Tuning a minibinder against a PUR family protein

The target is a PUR-alpha/beta/gamma DNA/RNA-binding protein from Bacteroidota, possibly just one domain of it. All structures and binding effects described here are computed predictions, not laboratory measurements.

Target sequence: MEHDDRVKNDTVYTSKVRAGKRRTYFFDVKKTKGDDYYISLTESTKKFNSDGYERHKIFLYKEDFNRFIAQLQETIDYVKKELLPDFDYDQVERRQAEWEATQKEKENSESSEEDMNW

Starting minibinder: SIEAYRREERILKALVADLKKIHAIYDGKAEEAMYNGDRKLAGKILAFLYFLQSNIDFYERRIEELRARMQ

Predicted starting complex, target first:
């Protein structure tokens, strides 16, 4: 449990992408003692028949950022344009937007808790 | 036999628990290596972590198979 507190406190930024019910990609920016920064990219998958998570991690170094993202985008574009051009790549965002609009309509149709007028 | 299956399940659960402890320790060592700027060591530790995770997954599938046979 107890170990180098600097290792635990070296995360300076975190973002995530839910990739379904059971999988999340975490993008953690971490600092080194030499004032360098890197990304720890973690795939966390909830296990189907047991408690806990399966995690796989890679480290992405700053000198590789531009090449990494360019090559990833090129590879994604190949899938979208050459292999699966008819798949609806925007469906997740639409479902999320529809869900949020539905919640907002429910919230608006209920009595709003009013700002006080005394 | 059911008793043989139960004994194997207990052994595998203990093994998986130990592998998960080792995995957590070396996950911290990979981050410590990165904190120290030792990318080569961190990469070797990540390769070891993938190996550990693969073994954990294999034994957890075996545990599930044993439980199914004991129903």
């Amino acid at each position: 449990m107890e170990h180098d507190d600097r290792v635990k406190n070296d995360t300076v930024y975190t973002s995530k992408v839910r990739a379904g019910k059971r999988r999340t990609y975490f993008f953690d920016v971490k600092k080194t003692k030499g004032d360098d920064y890197y990304i720890s990219l973690t795939e966390s998958t909830k296990k189907f028949n047991s408690d806990g998570y399966e995690r796989h991690k890679i480290f992405l170094y700053k000198e590789d950022f531009n090449r990494f993202i360019a090559q990833l985008q090129e590879t994604i574009d190949y899938v979208k344009k050459e292999l699966l051009p008819d798949f609806d790549y925007d469906q997740v965002e639409r479902r999320q937007a529809e869900w949020e609009a539905t919640q907002k309509e429910k919230e608006n149709s209920e009595s709003s808790e009013e700002d006080m007028n005394w | 036999s059911i008793e043989a299956y139960r004994r194997e399940e207990r052994i595998l659960k203990a093994l998986v628990a130990d592998l998960k402890k080792i995995h957590a320790i070396y996950d911290g060592k990979a981050e410590e290596a990165m904190y120290n700027g030792d990318r080569k060591l961190a990469g070797k530790i990540l390769a070891f972590l993938y190996f550990l995770q693969s073994n954990i997954d294999f034994y957890e599938r075996r545990i599930e198979e044993l439980r199914a046979r004991m129903q």

The starting design lays two helices across the target's strands. The binder's Ala30, Met34, Ala42 and Leu46 gather around the target's Phe59. Nearby, the binder's Asp27 and Glu31 form salt bridges with the target's Lys57, while the binder's Arg39 pairs with the target's Asp36 and Glu63. Farther along, the second helix reaches the target's Lys47 and Asn49.

Each candidate mutates the binder and is compared with the baseline, the best design up to that point.

Candidate 1. Benchmarked against the baseline, the K20H and E60Q variant ranks about equally for predicted binding. On the second helix, Gln60 replaces a salt bridge to the target's Lys47 with a hydrogen bond, while His20 on the first only grazes that lysine. The charge at position 60 looks dispensable, and the baseline stays.

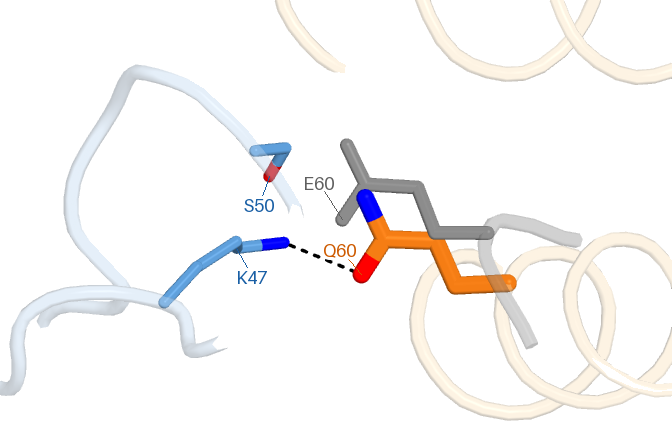
E60Q near the target's Lys47 and Ser50, with the old side chain gray, the new one orange and target residues blue. Each close-up shows one of several predicted models, with close polar atoms joined by dashes; only those that persist from model to model count as bonds in the text.

Candidate 2. The E32K and N36Q variant shows essentially unchanged predicted binding. Binder position 32 has no lasting target contact with either charge, and Gln36 hydrogen-bonds to the target's Lys33 just as Asn36 does. One amide seems to stand in for the other. Neither mutation is kept.

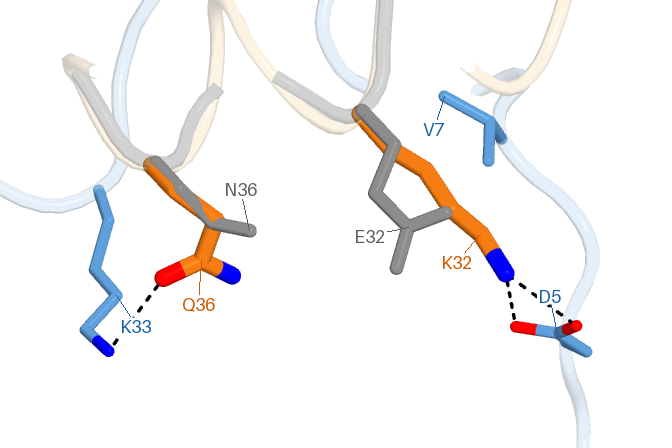
N36Q and E32K with the target's Asp5, Val7 and Lys33.

Candidate 3. Swapped into the baseline, E60A does little to modelled binding. Alanine gives up both the salt bridge and the packing against the target's Lys47, so this pairing apparently contributes little. Exposed charges often gain little by pairing, because water already solvates them well. Glu60 stays.

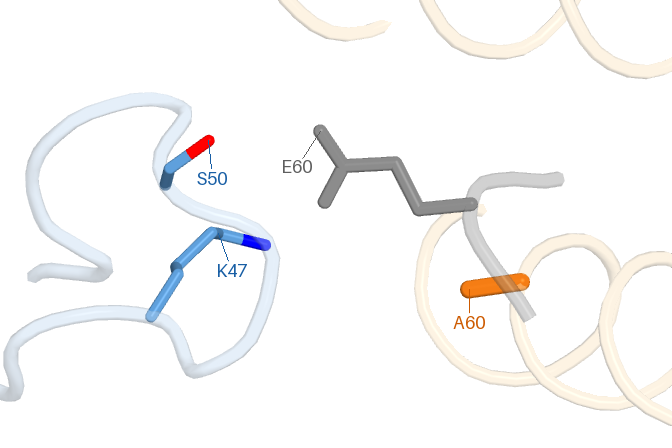
E60A beside the target's Lys47 and Ser50.

Candidate 4. With M34W and Y50E, the binder is predicted to bind far less strongly than the baseline. It has no reliable placement, so there are no new contacts to read. Originally, Met34 nestles against the target's Tyr38, Phe59 and Tyr61, and the binder's Tyr50 touches the target's His56 and the backbone of Lys57. Crowding by tryptophan or loss of the tyrosine ring could each be responsible. Both mutations are dropped.

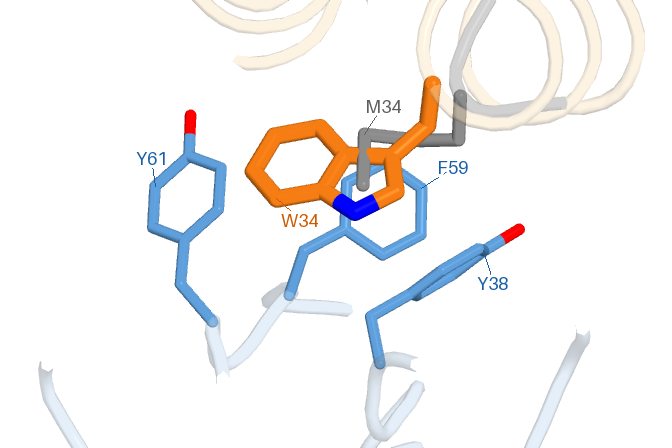
M34W among the target's Tyr38, Phe59 and Tyr61.

Candidate 5. Set against the baseline, L46Q ranks about level for predicted binding. Leu46, on the second helix, rests on the target's Lys57 and Phe59. Glutamine still meets Phe59 and hydrogen-bonds to the Lys57 backbone. Elsewhere, the binder's Gln53 gains a hydrogen bond to the target's Glu54, while the binder's Tyr50 comes off the target's His56. These exchanges may cancel, and leucine remains.

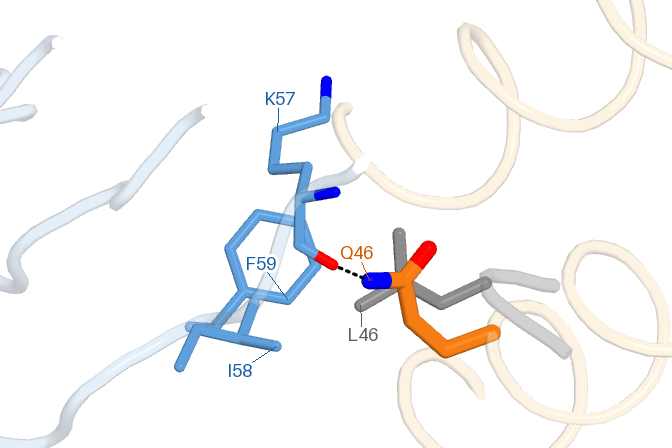
L46Q with the target's Lys57, Ile58 and Phe59.

Candidate 6. The E31Y variant shows improved predicted binding. Glu31, on the first helix, forms salt bridges with the target's Lys30 and Lys57. Tyrosine instead lies against both lysines and the target's Arg6, Val7, Ser40 and Phe59, and hydrogen-bonds to Ser40. Lysine has a long hydrocarbon stem, so a site that looks charged can suit a ring, and burying that surface probably outweighs the lost ion pairs. This becomes the baseline.

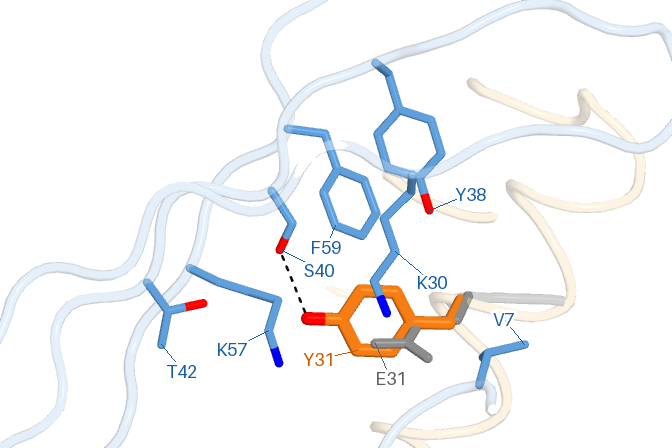
E31Y with the target's Val7, Lys30, Ser40, Lys57 and Phe59.

Candidate 7. Introduced together, Y31E and Q53E impair modelled binding. Glu31 recovers its salt bridges but surrenders the ring's broad packing. Glu53 hydrogen-bonds to the target's His56 but no longer leans on its Glu54, and several other second-helix contacts loosen. Undoing the previous gain could explain the drop, though Q53E may contribute. The baseline holds.

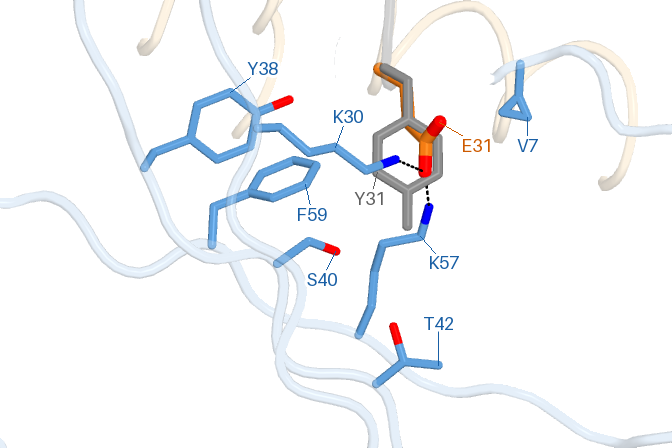
Y31E with the target's Lys30, Ser40, Lys57 and Phe59.

Candidate 8. With Y31L, the binder is expected to bind less strongly than the baseline. Leucine reaches only the target's Lys30 and Phe59 and cannot hydrogen-bond to its Ser40. Hydrophobicity alone seems insufficient here, so Tyr31 stays.

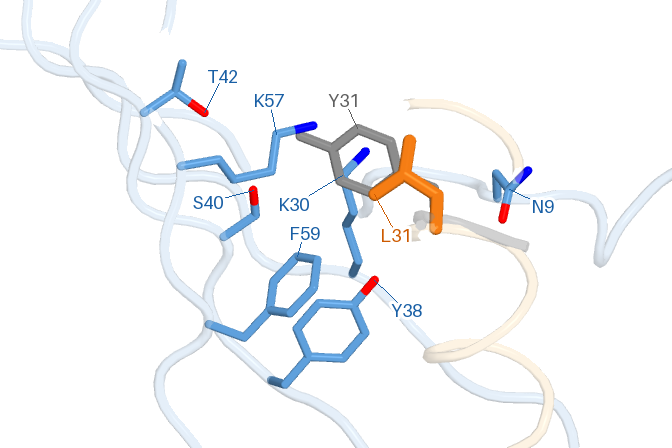
Y31L with the target's Lys30, Ser40 and Phe59.

Candidate 9. Benchmarked against the baseline, the Y31S and R39V variant ranks far lower for predicted binding. No dependable bound arrangement emerges. Serine is too short to replace the ring, and valine cannot reproduce the salt bridges from the binder's Arg39 to the target's Asp36 and Glu63. Either loss could matter, and the pair is discarded.

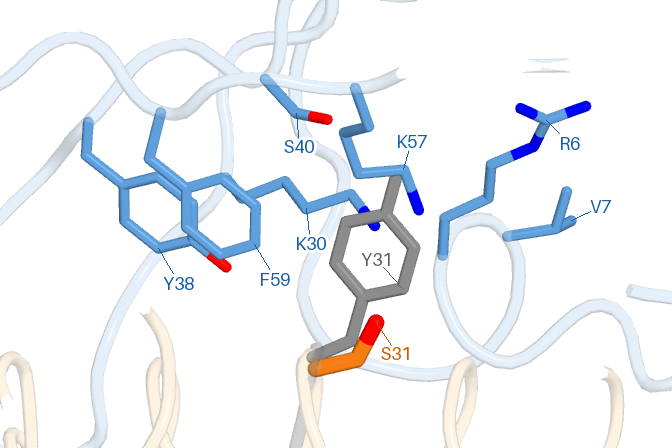
Y31S with the target's Val7, Lys30, Ser40, Lys57 and Phe59.

Candidate 10. The L46Y and E60R variant shows sharply reduced predicted binding. Its position on the target is uncertain. Tyrosine may be too bulky where Leu46 fits against the target's Lys57, Ile58 and Phe59, and Arg60 could repel the target's Lys47, which Glu60 attracts. The effects cannot be separated, and neither mutation is kept.

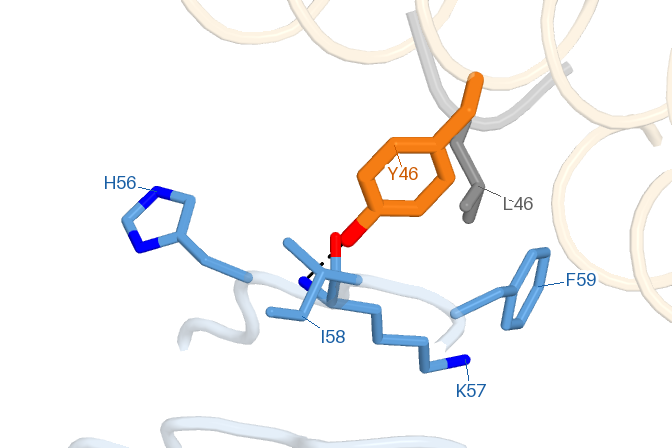
L46Y with the target's His56, Lys57, Ile58 and Phe59.

Candidate 11. Swapped into the baseline, H23F and D57N boost modelled binding. The binder's Asp57 pairs with the target's Lys47 but sits uncomfortably near its Glu54. Asparagine gives up the salt bridge and turns that repulsion into a hydrogen bond. On the first helix, Phe23 brushes the target's Arg55, where histidine has no stable contact. Charge relief is a plausible cause, although neither mutation is tested alone. Both enter the baseline.

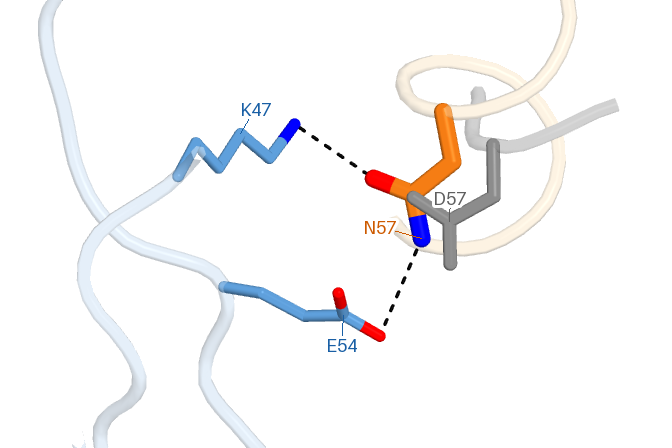
D57N with the target's Lys47 and Glu54.

Candidate 12. With Q53D and E64S, the binder is predicted to bind far less strongly than the baseline. Asp53 hydrogen-bonds to the target's His56, but loses glutamine's bond to the backbone of the target's Arg55 and puts a negative charge beside its Glu54. Binder position 64 only skims the target's Asn49 either way. That makes Q53D the likelier culprit, without proving it. Both are dropped.

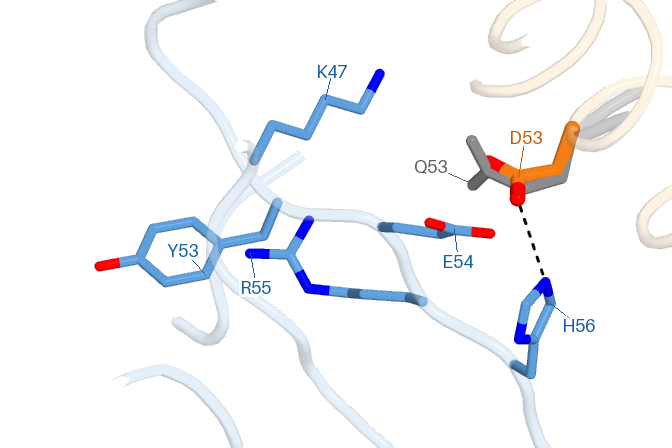
Q53D with the target's Glu54, Arg55 and His56.

Candidate 13. Compared with the baseline, N57Y ranks lower for predicted binding. Tyrosine scarcely reaches the target's Glu54, and asparagine's hydrogen bond disappears. A new contact between the binder's Tyr35 and the target's Val7 does not make up for it. A compact, neutral amide seems the better fit, so Asn57 stays.

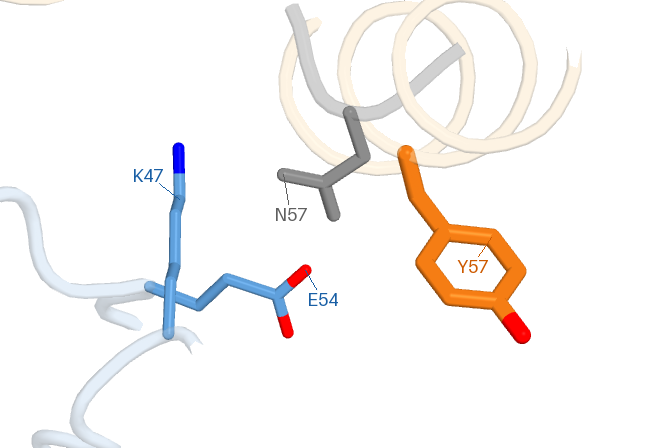
N57Y with the target's Lys47 and Glu54.

Candidate 14. The N36S variant shows reduced predicted binding. Asn36, at the end of the first helix, hydrogen-bonds to the target's Lys33, whereas serine makes no lasting contact. Since glutamine is tolerated, serine may simply be too short. Asn36 is retained.

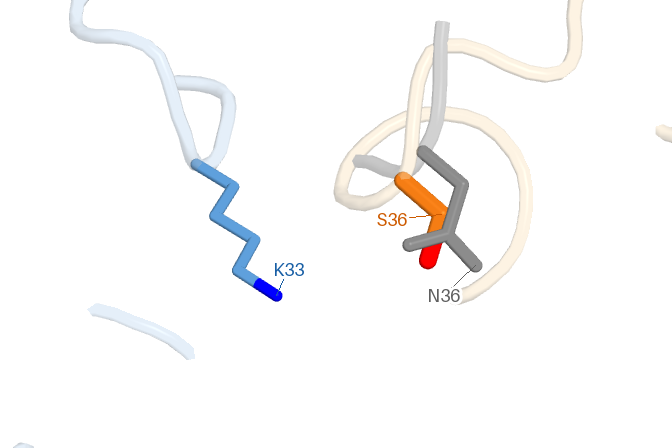
N36S beside the target's Lys33.

Candidate 15. Swapped into the baseline, Y35R weakens modelled binding. The binder's Tyr35 lies against the target's Thr32 and Lys33. Arginine keeps the backbone hydrogen bond to Lys33 and adds a salt bridge to the target's Asp10, but leaves Thr32 and brings positive charge near the lysine. Those costs apparently exceed the gain, and tyrosine stays.

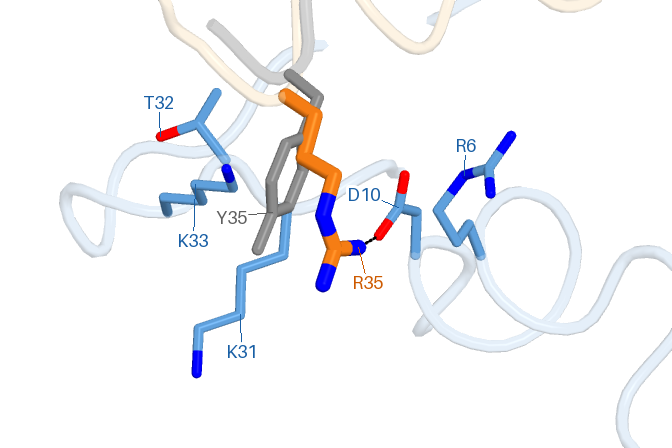
Y35R with the target's Asp10, Thr32 and Lys33.

Candidate 16. With A30L and L46R, the binder is expected to bind far less strongly than the baseline. The complex has no trustworthy arrangement. The binder's Ala30 and Leu46 both touch the target's Phe59, so larger replacements may crowd it, and arginine could also repel the target's Lys57. Neither can be singled out, and both are discarded.

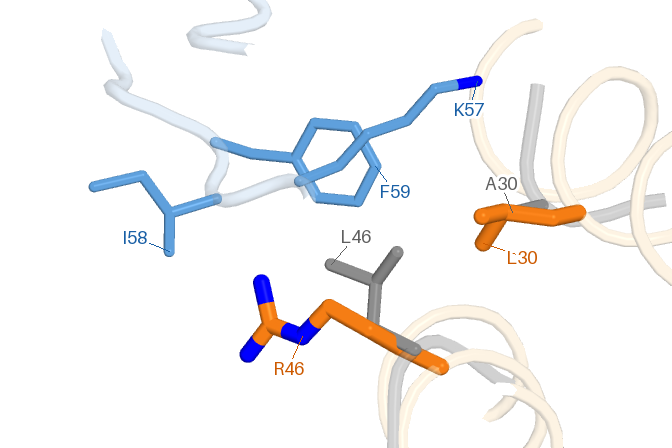
L46R and A30L with the target's Lys57, Ile58 and Phe59.

Candidate 17. Benchmarked against the baseline, M34N ranks about equally for predicted binding. Asparagine keeps methionine's contacts with the target's Tyr38, Phe59 and Tyr61, and adds a hydrogen bond to Tyr61. That may offset the binder's Asn36 losing its bond to the target's Lys33. Met34 remains.

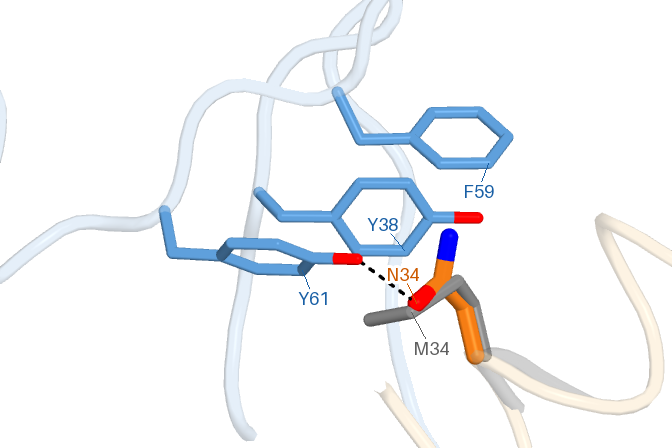
M34N among the target's Tyr38, Phe59 and Tyr61.

Candidate 18. The K20E and Y50F variant shows improved predicted binding. Lys20 merely brushes the target's Asp51, whereas Glu20 forms a salt bridge with its Lys47. Phe50 keeps tyrosine's contact with the target's His56 and also settles against its Lys57. Better charge matching, closer packing or both may be responsible, and both mutations are carried forward.

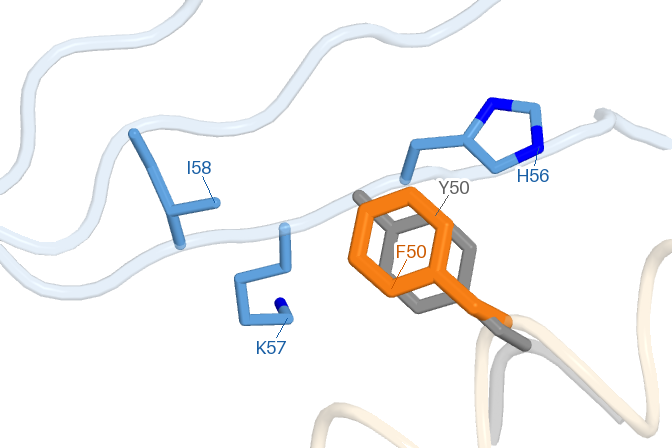
Y50F with the target's His56, Lys57 and Ile58.

The best design carries K20E, H23F, E31Y, Y50F and D57N. It is predicted to bind far better than the starting design, with a confidently modelled interface.

Final minibinder: SIEAYRREERILKALVADLEKIFAIYDGKAYEAMYNGDRKLAGKILAFLFFLQSNINFYERRIEELRARMQ

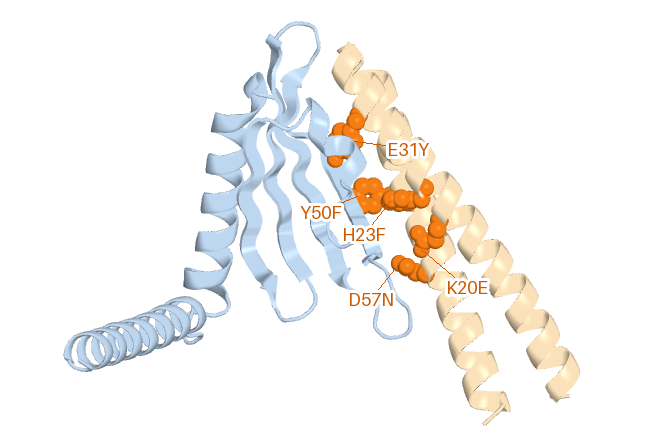
The whole final complex, with the target pale blue, the binder pale orange and side chains that differ from the start as orange spheres.

The predictions favor a binder that covers the target's Phe59 and the stems of its Lys30 and Lys57. Tyrosine at binder position 31 has the clearest support, offering a broad ring and a hydroxyl for the target's Ser40 that neither glutamate nor leucine matches. Around it, the binder keeps a small Ala30 and medium-sized side chains at 34 and 46, where amides are also tolerated. Bulkier replacements at these three positions fare badly, though only ever in paired mutations.

Toward the edges, the predictions favor the binder's Tyr35 and an amide at 36 beside the target's Lys33, and neutral amides at binder positions 53 and 57 near the target's Glu54. The binder's Glu20, Phe23, Arg39 and Phe50 belong to the best design, but their individual worth is untested, while its Glu60 appears optional. The things to avoid are crowding the target's Phe59, placing acids beside its Glu54 or positive charge beside its Lys33, and trading a well-packed ring for a salt bridge.